# Substitutions in a nanobody against a Nocardia DUF732 protein

The target was a DUF732 domain-containing protein from Nocardia.

Target sequence (possibly a single domain): EAPERPQPVPTEAVPPADTSGLSAKDKRFLDELAKQGITPSTPDIALSIGAYVCQGTAAGASDQDLMTFVNAMAGSDPSFDPSKMPVEKAGQIYITTARATYCQ

Starting nanobody (numbered sequentially, like the target): QVKLEESGGGLVQAGRSLRLSCAASEHISSIAFAGWFRQAPGKERESVAVIRVEYGLISYADSVKGRFTISRDNAKKTLYLQMNSLKPEDTAVYYCAAVSRANLGVTSWGQGTQVTVSS

Predicted complex (target, then binder):
Amino acid sequence: EAPERPQPVPTEAVPPADTSGLSAKDKRFLDELAKQGITPSTPDIALSIGAYVCQGTAAGASDQDLMTFVNAMAGSDPSFDPSKMPVEKAGQIYITTARATYCQ
Amino acid sequence: QVKLEESGGGLVQAGRSLRLSCAASEHISSIAFAGWFRQAPGKERESVAVIRVEYGLISYADSVKGRFTISRDNAKKTLYLQMNSLKPEDTAVYYCAAVSRANLGVTSWGQGTQVTVSS
């Protein structure tokens, strides 16, 4: 079992995102996204995706519809780089991460 | 819930243009996300163009960049997709979709409009 954080590099990530209004749940969601390689250009972009996943799941949206729209929202983020991560992978990370943290 | 109705599809020769319209039951300012999606036979639905209305951020699929333009007319509650330099590969049913600020968990989909590009 390999250690997951051998070198947590503090890149000059200036996510100058104002976190003063974010709940602990919001912060856990954002932190887990960052561990998975997703750094949204602003927190509210990611939180909007998380809210969509949670509310859509509760409303019975199909997995296909969730993935389709989540992929579109993730890909619309100006910081998203498809050369580093396929948008489908980003969408999967958003859905699984939201369900594990944000939707709780 | 936002109700959406697409129009403007049809049969068109490659290289020509079409403009799709999506009439919404709500003012565009009440919509958080909106976009155009398409589904070709035997393929999964894919995003074509998406706008985050609050931020004015627009994203296009790589296959349509430079050819397609999403726009809106707030007075008419209408979202547009201008499709230039059409290719046979653009043949699909095109869907408009939107998410209202009032109900982020619900995606509203239109019925779809067929676009067929012949060579």

All structures and binding effects were predicted by computer, and none was measured.

## Round 1: R52M/L104G

For this binder, R52M/L104G was predicted to hinder binding. The substitutions removed a charge from CDR2 and a hydrophobic side chain from CDR3. Neither design could be placed reliably on the target, so contacts offered no explanation. The starting sequence remained the template, the best design so far.

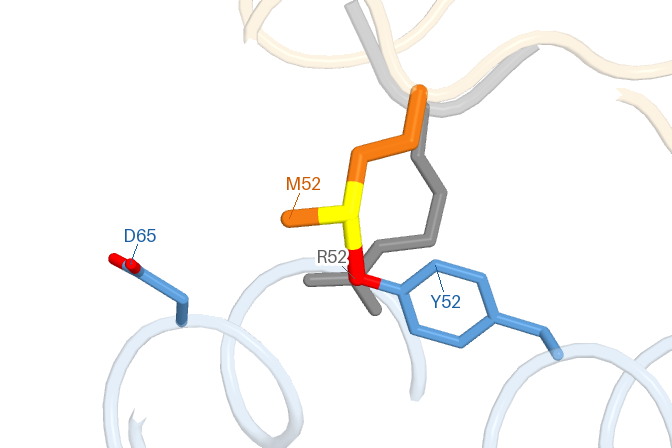
R52M near target Y52 and D65, with the old binder laid onto the new pose (old side chain gray, new orange, target residues blue). In every panel, a dashed line is a polar contact in that particular model; the description keeps to bonds found in a majority of the models.

## Round 2: F33I/Y55I

Swapped into the template, F33I/Y55I boosted predicted binding, and a defined pose emerged. In CDR1, I33 lay against target Y52, F69 and M73, while I55 in CDR2 grazed target S48. A compact, branched side chain may have fitted that hydrophobic patch better than phenylalanine, although neither substitution was tested alone. Both were kept.

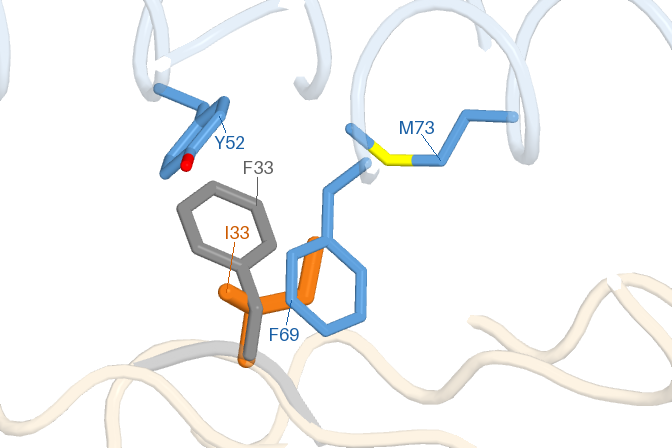
F33I with target Y52, F69 and M73, the old binder laid onto the new pose.

## Round 3: I33E/R52N

With I33E/R52N, predicted binding suffered greatly. In the template, I33 and R52 of CDR2 both rested against target Y52 and M73, but the variant had no dependable pose. A carboxylate and a short polar amide were probably poor partners for this nonpolar surface. The template was unchanged.

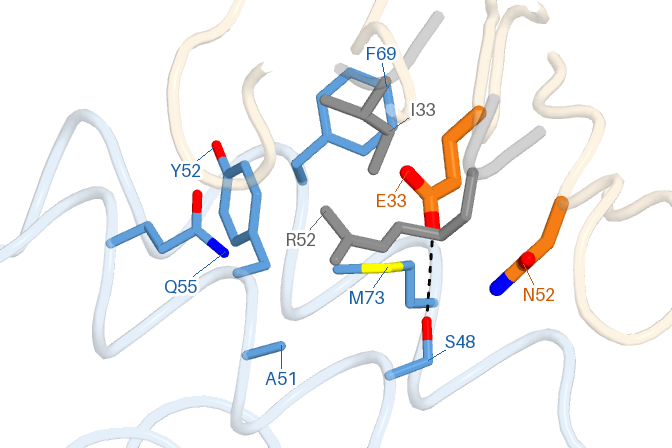
I33E/R52N with target S48, A51, Y52, Q55, F69 and M73.

## Round 4: A32E/V99A/L104S

A32E/V99A/L104S left predicted affinity higher. In CDR1, E32 reached target Y52, where alanine had made no consistent contact. In CDR3, A99 loosened valine's contact with target F69, and S104 traded leucine's contact with target Q55 for light ones with Q55, G56, A59 and A61. These mixed changes did not clearly explain the gain. All three were carried forward.

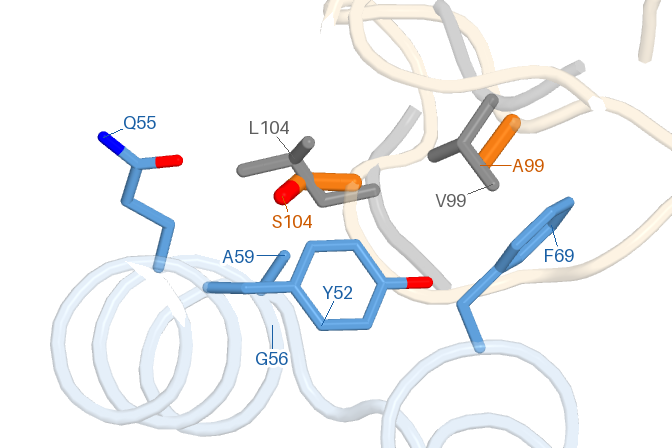
L104S and V99A with target Y52, Q55, G56, A59 and F69.

## Round 5: V106A/T107R

V106A/T107R appeared highly detrimental to predicted binding. In CDR3, A106 lost valine's faint contact with target D65. R107 retained threonine's contacts with target T68 and F69, reached D65 and hydrogen-bonded to T68. The contacts did not account for so large a drop, and the pair was discarded.

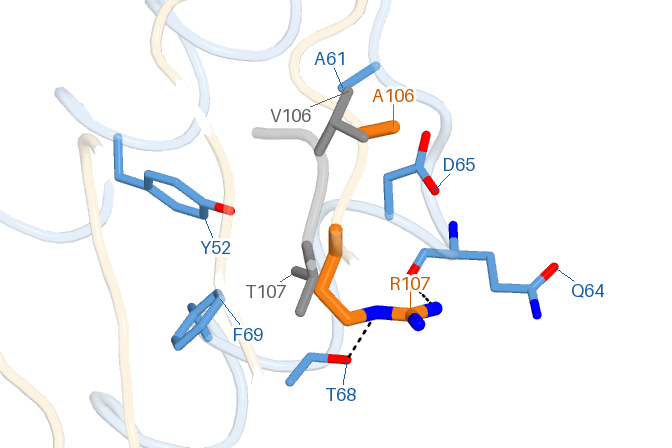
T107R and V106A with target Y52, A61, Q64, D65, T68 and F69.

## Round 6: I33A/V50T

For this binder, I33A/V50T was predicted to hinder binding. A33 still met target Y52 and F69 but no longer M73, while T50 in CDR2 kept valine's contact with F69. Elsewhere, binder A99 gained F69 as T107 lost it, and S104 hydrogen-bonded to the backbone of target A59. Reduced hydrophobic coverage was a plausible cause, and the template stood.

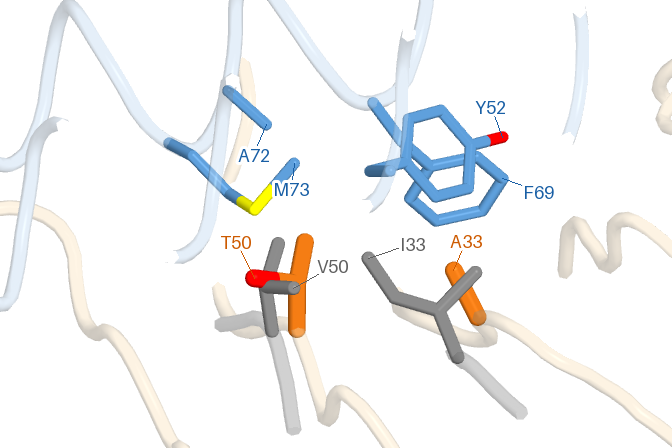
I33A/V50T with target Y52, F69, A72 and M73.

## Round 7: R101F/V106R

Introduced into CDR3 of the template, R101F/V106R boosted predicted binding. R101 had made no lasting contact, whereas F101 lay across target Y52, Q55, G56 and A59. The small glycine and alanine probably left room for a flat ring against the helix. R106, like valine, only brushed target D65.

Binder R52 also gained a hydrogen bond to target Q55, and A99 closed on F69, while E32 lost its hold on Y52 and T107 on F69. The pair entered the template.

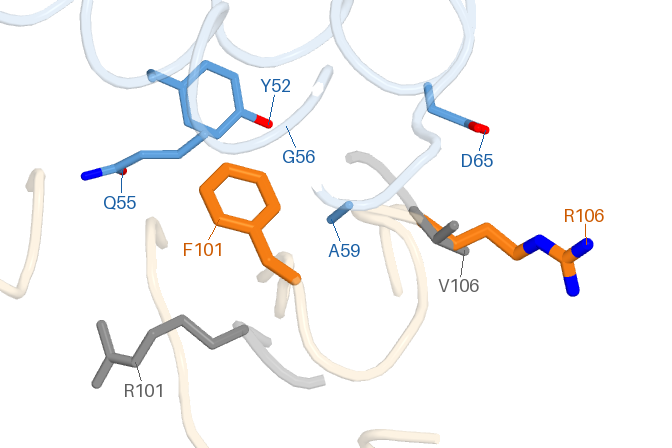
R101F/V106R with target Y52, Q55, G56, A59 and D65, the old binder laid onto the new pose.

## Round 8: R52I/L57F

With R52I/L57F, predicted binding improved. In CDR2, I52 gave up arginine's contact with target Y52 and hydrogen bond to Q55, kept M73 and added S48. L57 had only skimmed target D44 and S48, but F57 settled against I45, S48 and M73. Binder V50 also reached M73, and I55 tightened against S48. A broader hydrophobic contact apparently outweighed the lost hydrogen bond, and both substitutions were retained.

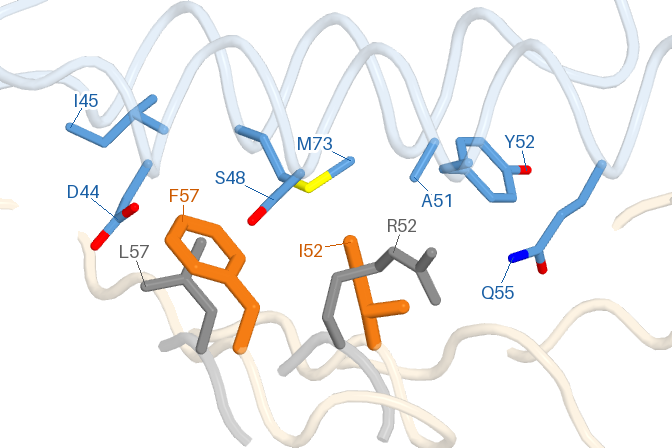
R52I/L57F with target D44, I45, S48, A51, Y52, Q55 and M73.

## Round 9: I31F/A34M

I31F/A34M left predicted affinity about where it was. In CDR1, position 31 made no persistent contact with either side chain, and position 34 stayed at the fringe of target F69. Binder F101 gained target L66, while I55 loosened from S48. The extra bulk seemed to add little, and the template was kept.

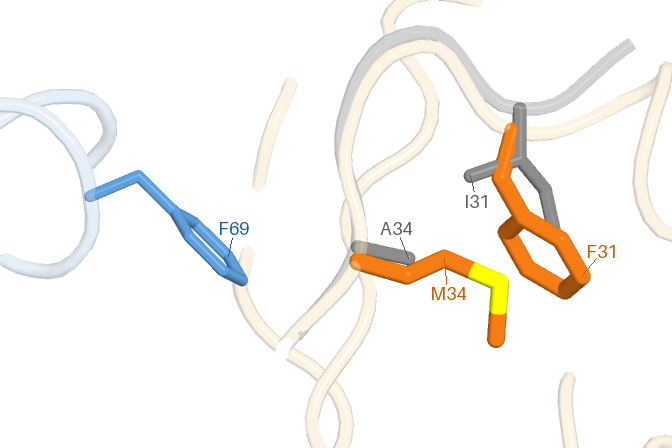
A34M and I31F with target F69.

## Round 10: E32Q/F101L/S104N

E32Q/F101L/S104N appeared strongly detrimental to predicted binding. Q32 turned a slight contact with target Q55 into a hydrogen bond, and N104 remained peripheral near target A59 and A61. L101, however, held none of phenylalanine's contacts, and binder I55 slipped from target S48. Loss of the ring was the likeliest cause, suggesting that hydrophobicity alone was insufficient at 101. Nothing was carried forward.

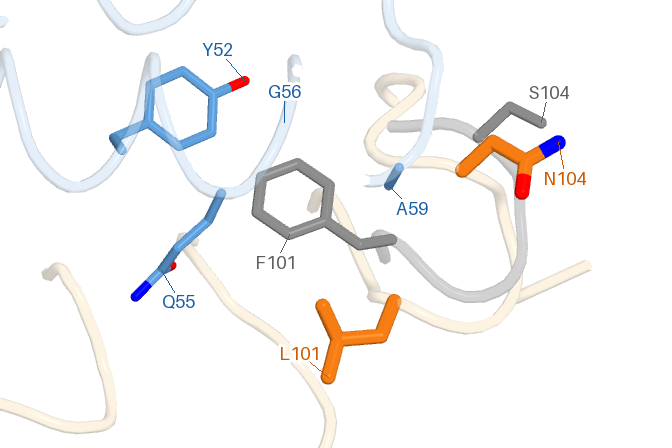
F101L and S104N with target Y52, Q55, G56 and A59.

## Round 11: A97L/F101S

For this binder, A97L/F101S was predicted to hinder binding severely, and the pose became uncertain. Serine could not plausibly replace the CDR3 ring over target Y52, Q55, G56 and A59. Leucine may also have crowded position 97, where alanine had just reached target F69. Neither was adopted.

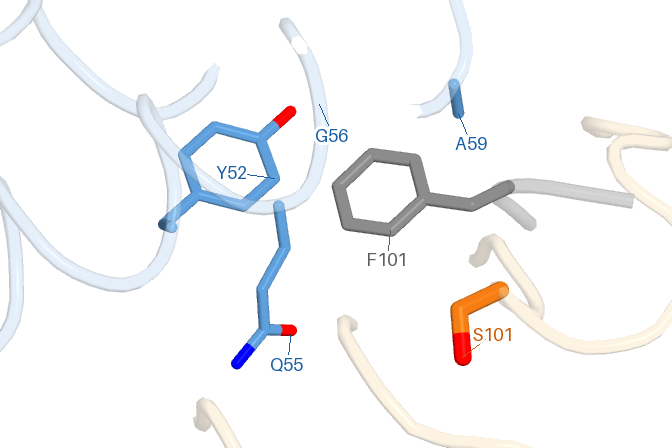
F101S with target Y52, Q55, G56 and A59, the variant laid onto the earlier design's pose.

## Round 12: V50T/F57L/G105R

Swapped into the template, V50T/F57L/G105R greatly impaired predicted binding. In CDR2, T50 lost target M73, L57 lost I45 and M73, and I55 eased away from S48. In CDR3, glycine had lain lightly by target A61 and D65. R105 engaged both, with a salt bridge to D65 and a hydrogen bond to the G60 backbone. These polar gains apparently could not offset the hydrophobic losses, and the template stayed.

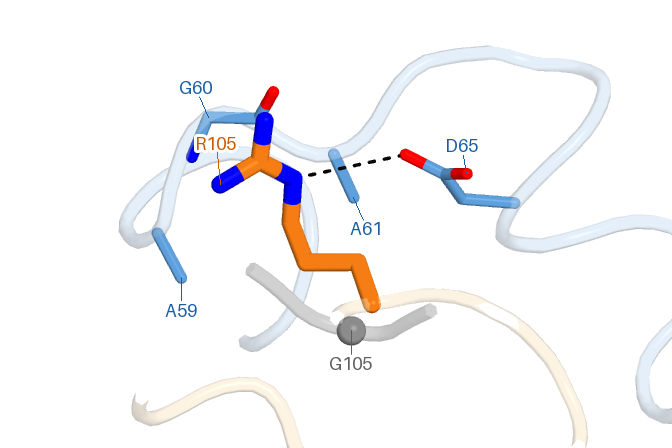
G105R with target A59, G60, A61 and D65.

## Round 13: F57L/G105V

With F57L/G105V, predicted binding suffered heavily. L57 lost target M73 and only grazed I45 and S48, while binder V50 and I55 loosened from M73 and S48, respectively. V105 gained contact with target A59 and A61, and T107 with F69, but framework E44 approached the like-charged target E88. The second setback involving F57L suggested that the ring anchored CDR2. The variant was dropped.

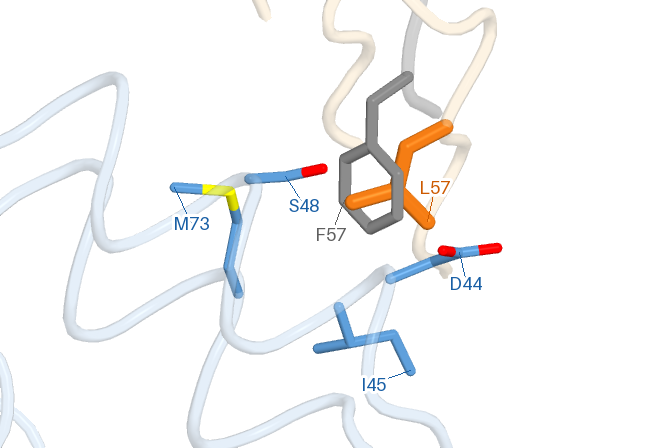
F57L with target D44, I45, S48 and M73.

## Round 14: I33T/A97K

I33T/A97K left predicted affinity far lower. T33 kept target Y52 and F69 but lost M73, as did binder V50, and I52 lost target S48. K97 extended alanine's marginal contact to meet target T68 and F69, possibly at the cost of placing a charge beside a nonpolar surface. The template was retained.

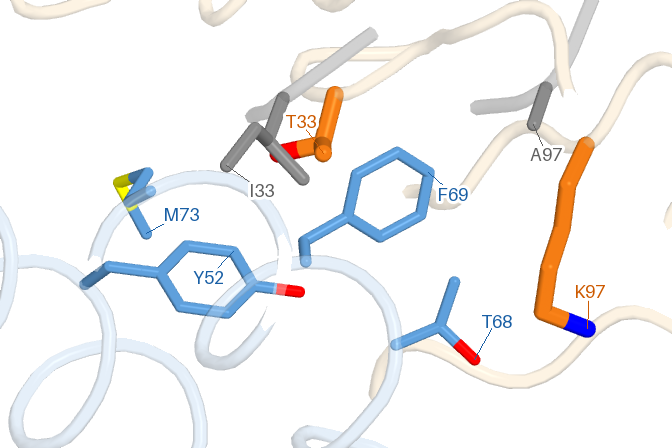
I33T/A97K with target Y52, T68, F69 and M73.

## Round 15: I33P/I58T

I33P/I58T appeared very detrimental to predicted binding. P33 lost target M73 and binder I52 lost S48, while position 58 in CDR2 stayed out of regular contact. Binder S59 gained a hydrogen bond to target S76, R106 a salt bridge to D65, and A99 a contact with Y52. Proline may have both covered less surface and distorted CDR1. Neither substitution was kept.

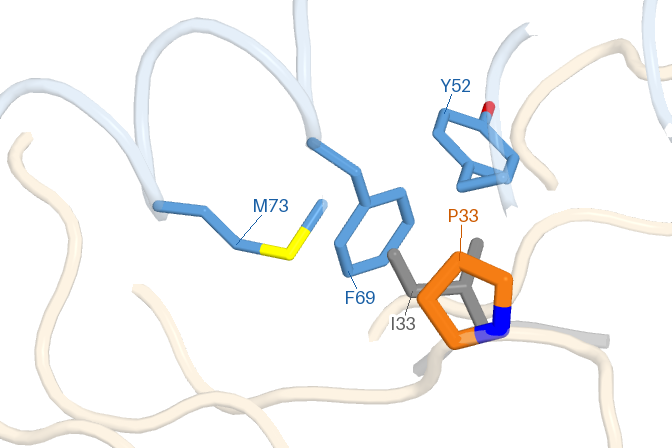
I33P with target Y52, F69 and M73.

## Round 16: V50I/I52L/G105L

For this binder, V50I/I52L/G105L was predicted to hinder binding greatly. I50 exchanged target M73 for A72, and L52 exchanged target S48 for Y52. L105 moved onto target G56, while binder F101 lost both G56 and Y52. The leucine at 105 may have displaced the ring, though the CDR2 changes could also have contributed. The template stood.

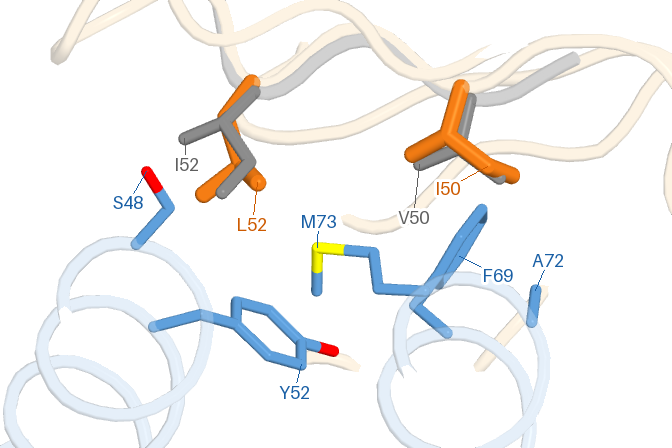
V50I and I52L with target S48, Y52, F69, A72 and M73.

## Round 17: E32P/A34F

Placed in CDR1 of the template, E32P/A34F sharply impaired predicted binding. P32 lost a weak contact with target Q55, and F34 engaged F69 no more than alanine had. Binder V50 lost target M73, while S104 hydrogen-bonded to the A59 backbone. These small shifts hardly explained the drop, although proline and added bulk could have strained the loop around I33. The pair was discarded.

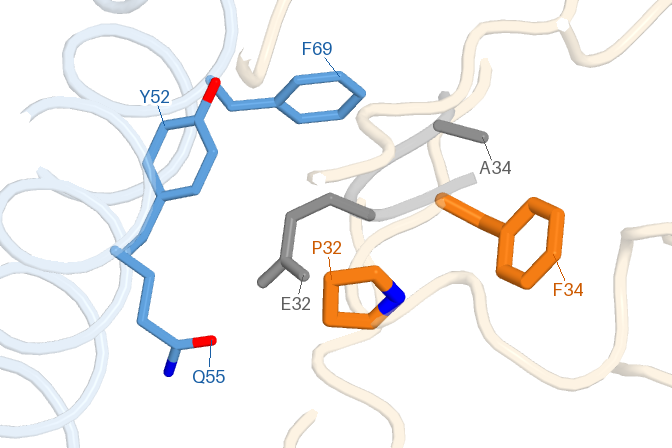
A34F and E32P with target Y52, Q55 and F69.

## Round 18: A98P/F101D

With A98P/F101D, predicted binding suffered severely, and no trustworthy pose remained. Aspartate replaced the ring spanning target Y52 to A59 with a small charged group. Proline at 98, where alanine had bordered target F69, may also have disturbed the base of CDR3. The template was unchanged.

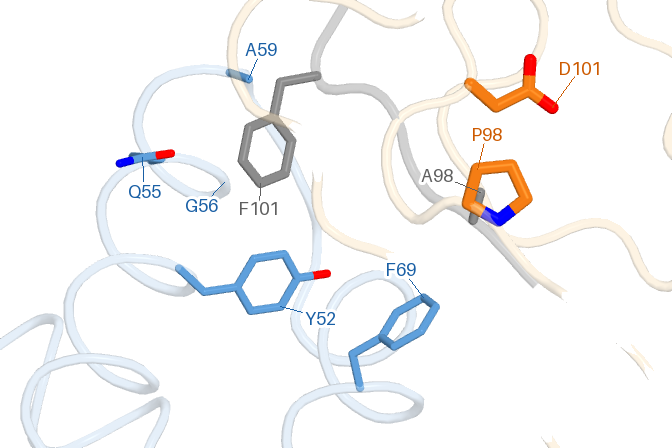
F101D and A98P with target Y52, Q55, G56, A59 and F69, the variant laid onto the earlier design's pose.

## Round 19: I33M/F57T

I33M/F57T left predicted affinity much lower. Although long and hydrophobic, M33 lost target M73, suggesting that shape mattered here. T57 hydrogen-bonded to target S48 but gave up I45 and M73. Closer contacts of binder R106 with target D65 and T107 with T68 evidently did not compensate, and neither substitution was retained.

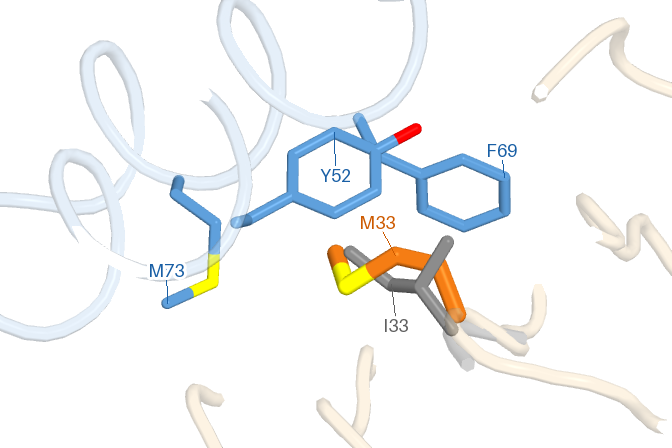
I33M with target Y52, F69 and M73.

## Final design and target preferences

The best design came from round 8 and carried A32E/F33I/R52I/Y55I/L57F/V99A/R101F/L104S/V106R. It had a confidently modelled interface and was predicted to bind far better than the starting nanobody.

Final sequence: QVKLEESGGGLVQAGRSLRLSCAASEHISSIEIAGWFRQAPGKERESVAVIIVEIGFISYADSVKGRFTISRDNAKKTLYLQMNSLKPEDTAVYYCAAASFANSGRTSWGQGTQVTVSS

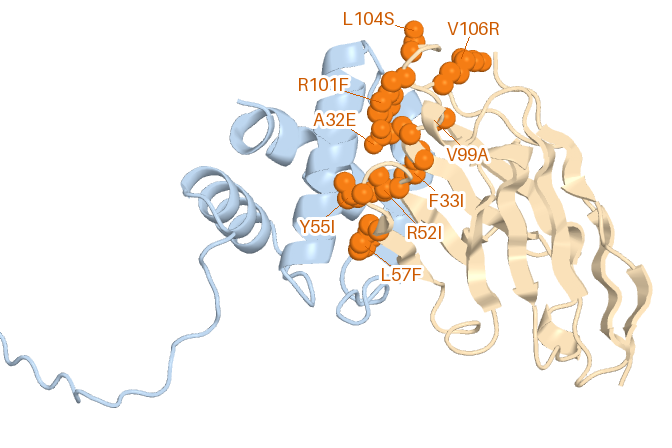
The final complex, with the target pale blue, the binder pale orange and side chains that differ from the start as orange spheres.

The predictions favored close hydrophobic coverage of the target's helices, especially Y52, F69 and M73. Binder I33 spanned that patch, supported by the branched V50 on F69 and M73 and I52 on S48 and M73. Aromatic rings were preferred at binder 57, against target I45, S48 and M73, and at 101, across Y52, Q55, G56 and A59. Binder I55 met target S48, and E54 hydrogen-bonded to Q55. Framework F37, S47 and W109 together covered target T68, F69 and A72.

The predictions disfavored variants that replaced either ring or I33, loosened contact with target M73, introduced proline at binder 32, 33 or 98, or enlarged A97 or G105. New hydrogen bonds and salt bridges did not rescue designs that lost hydrophobic contact. Because substitutions were always made in combination, these preferences for individual positions remained inferences.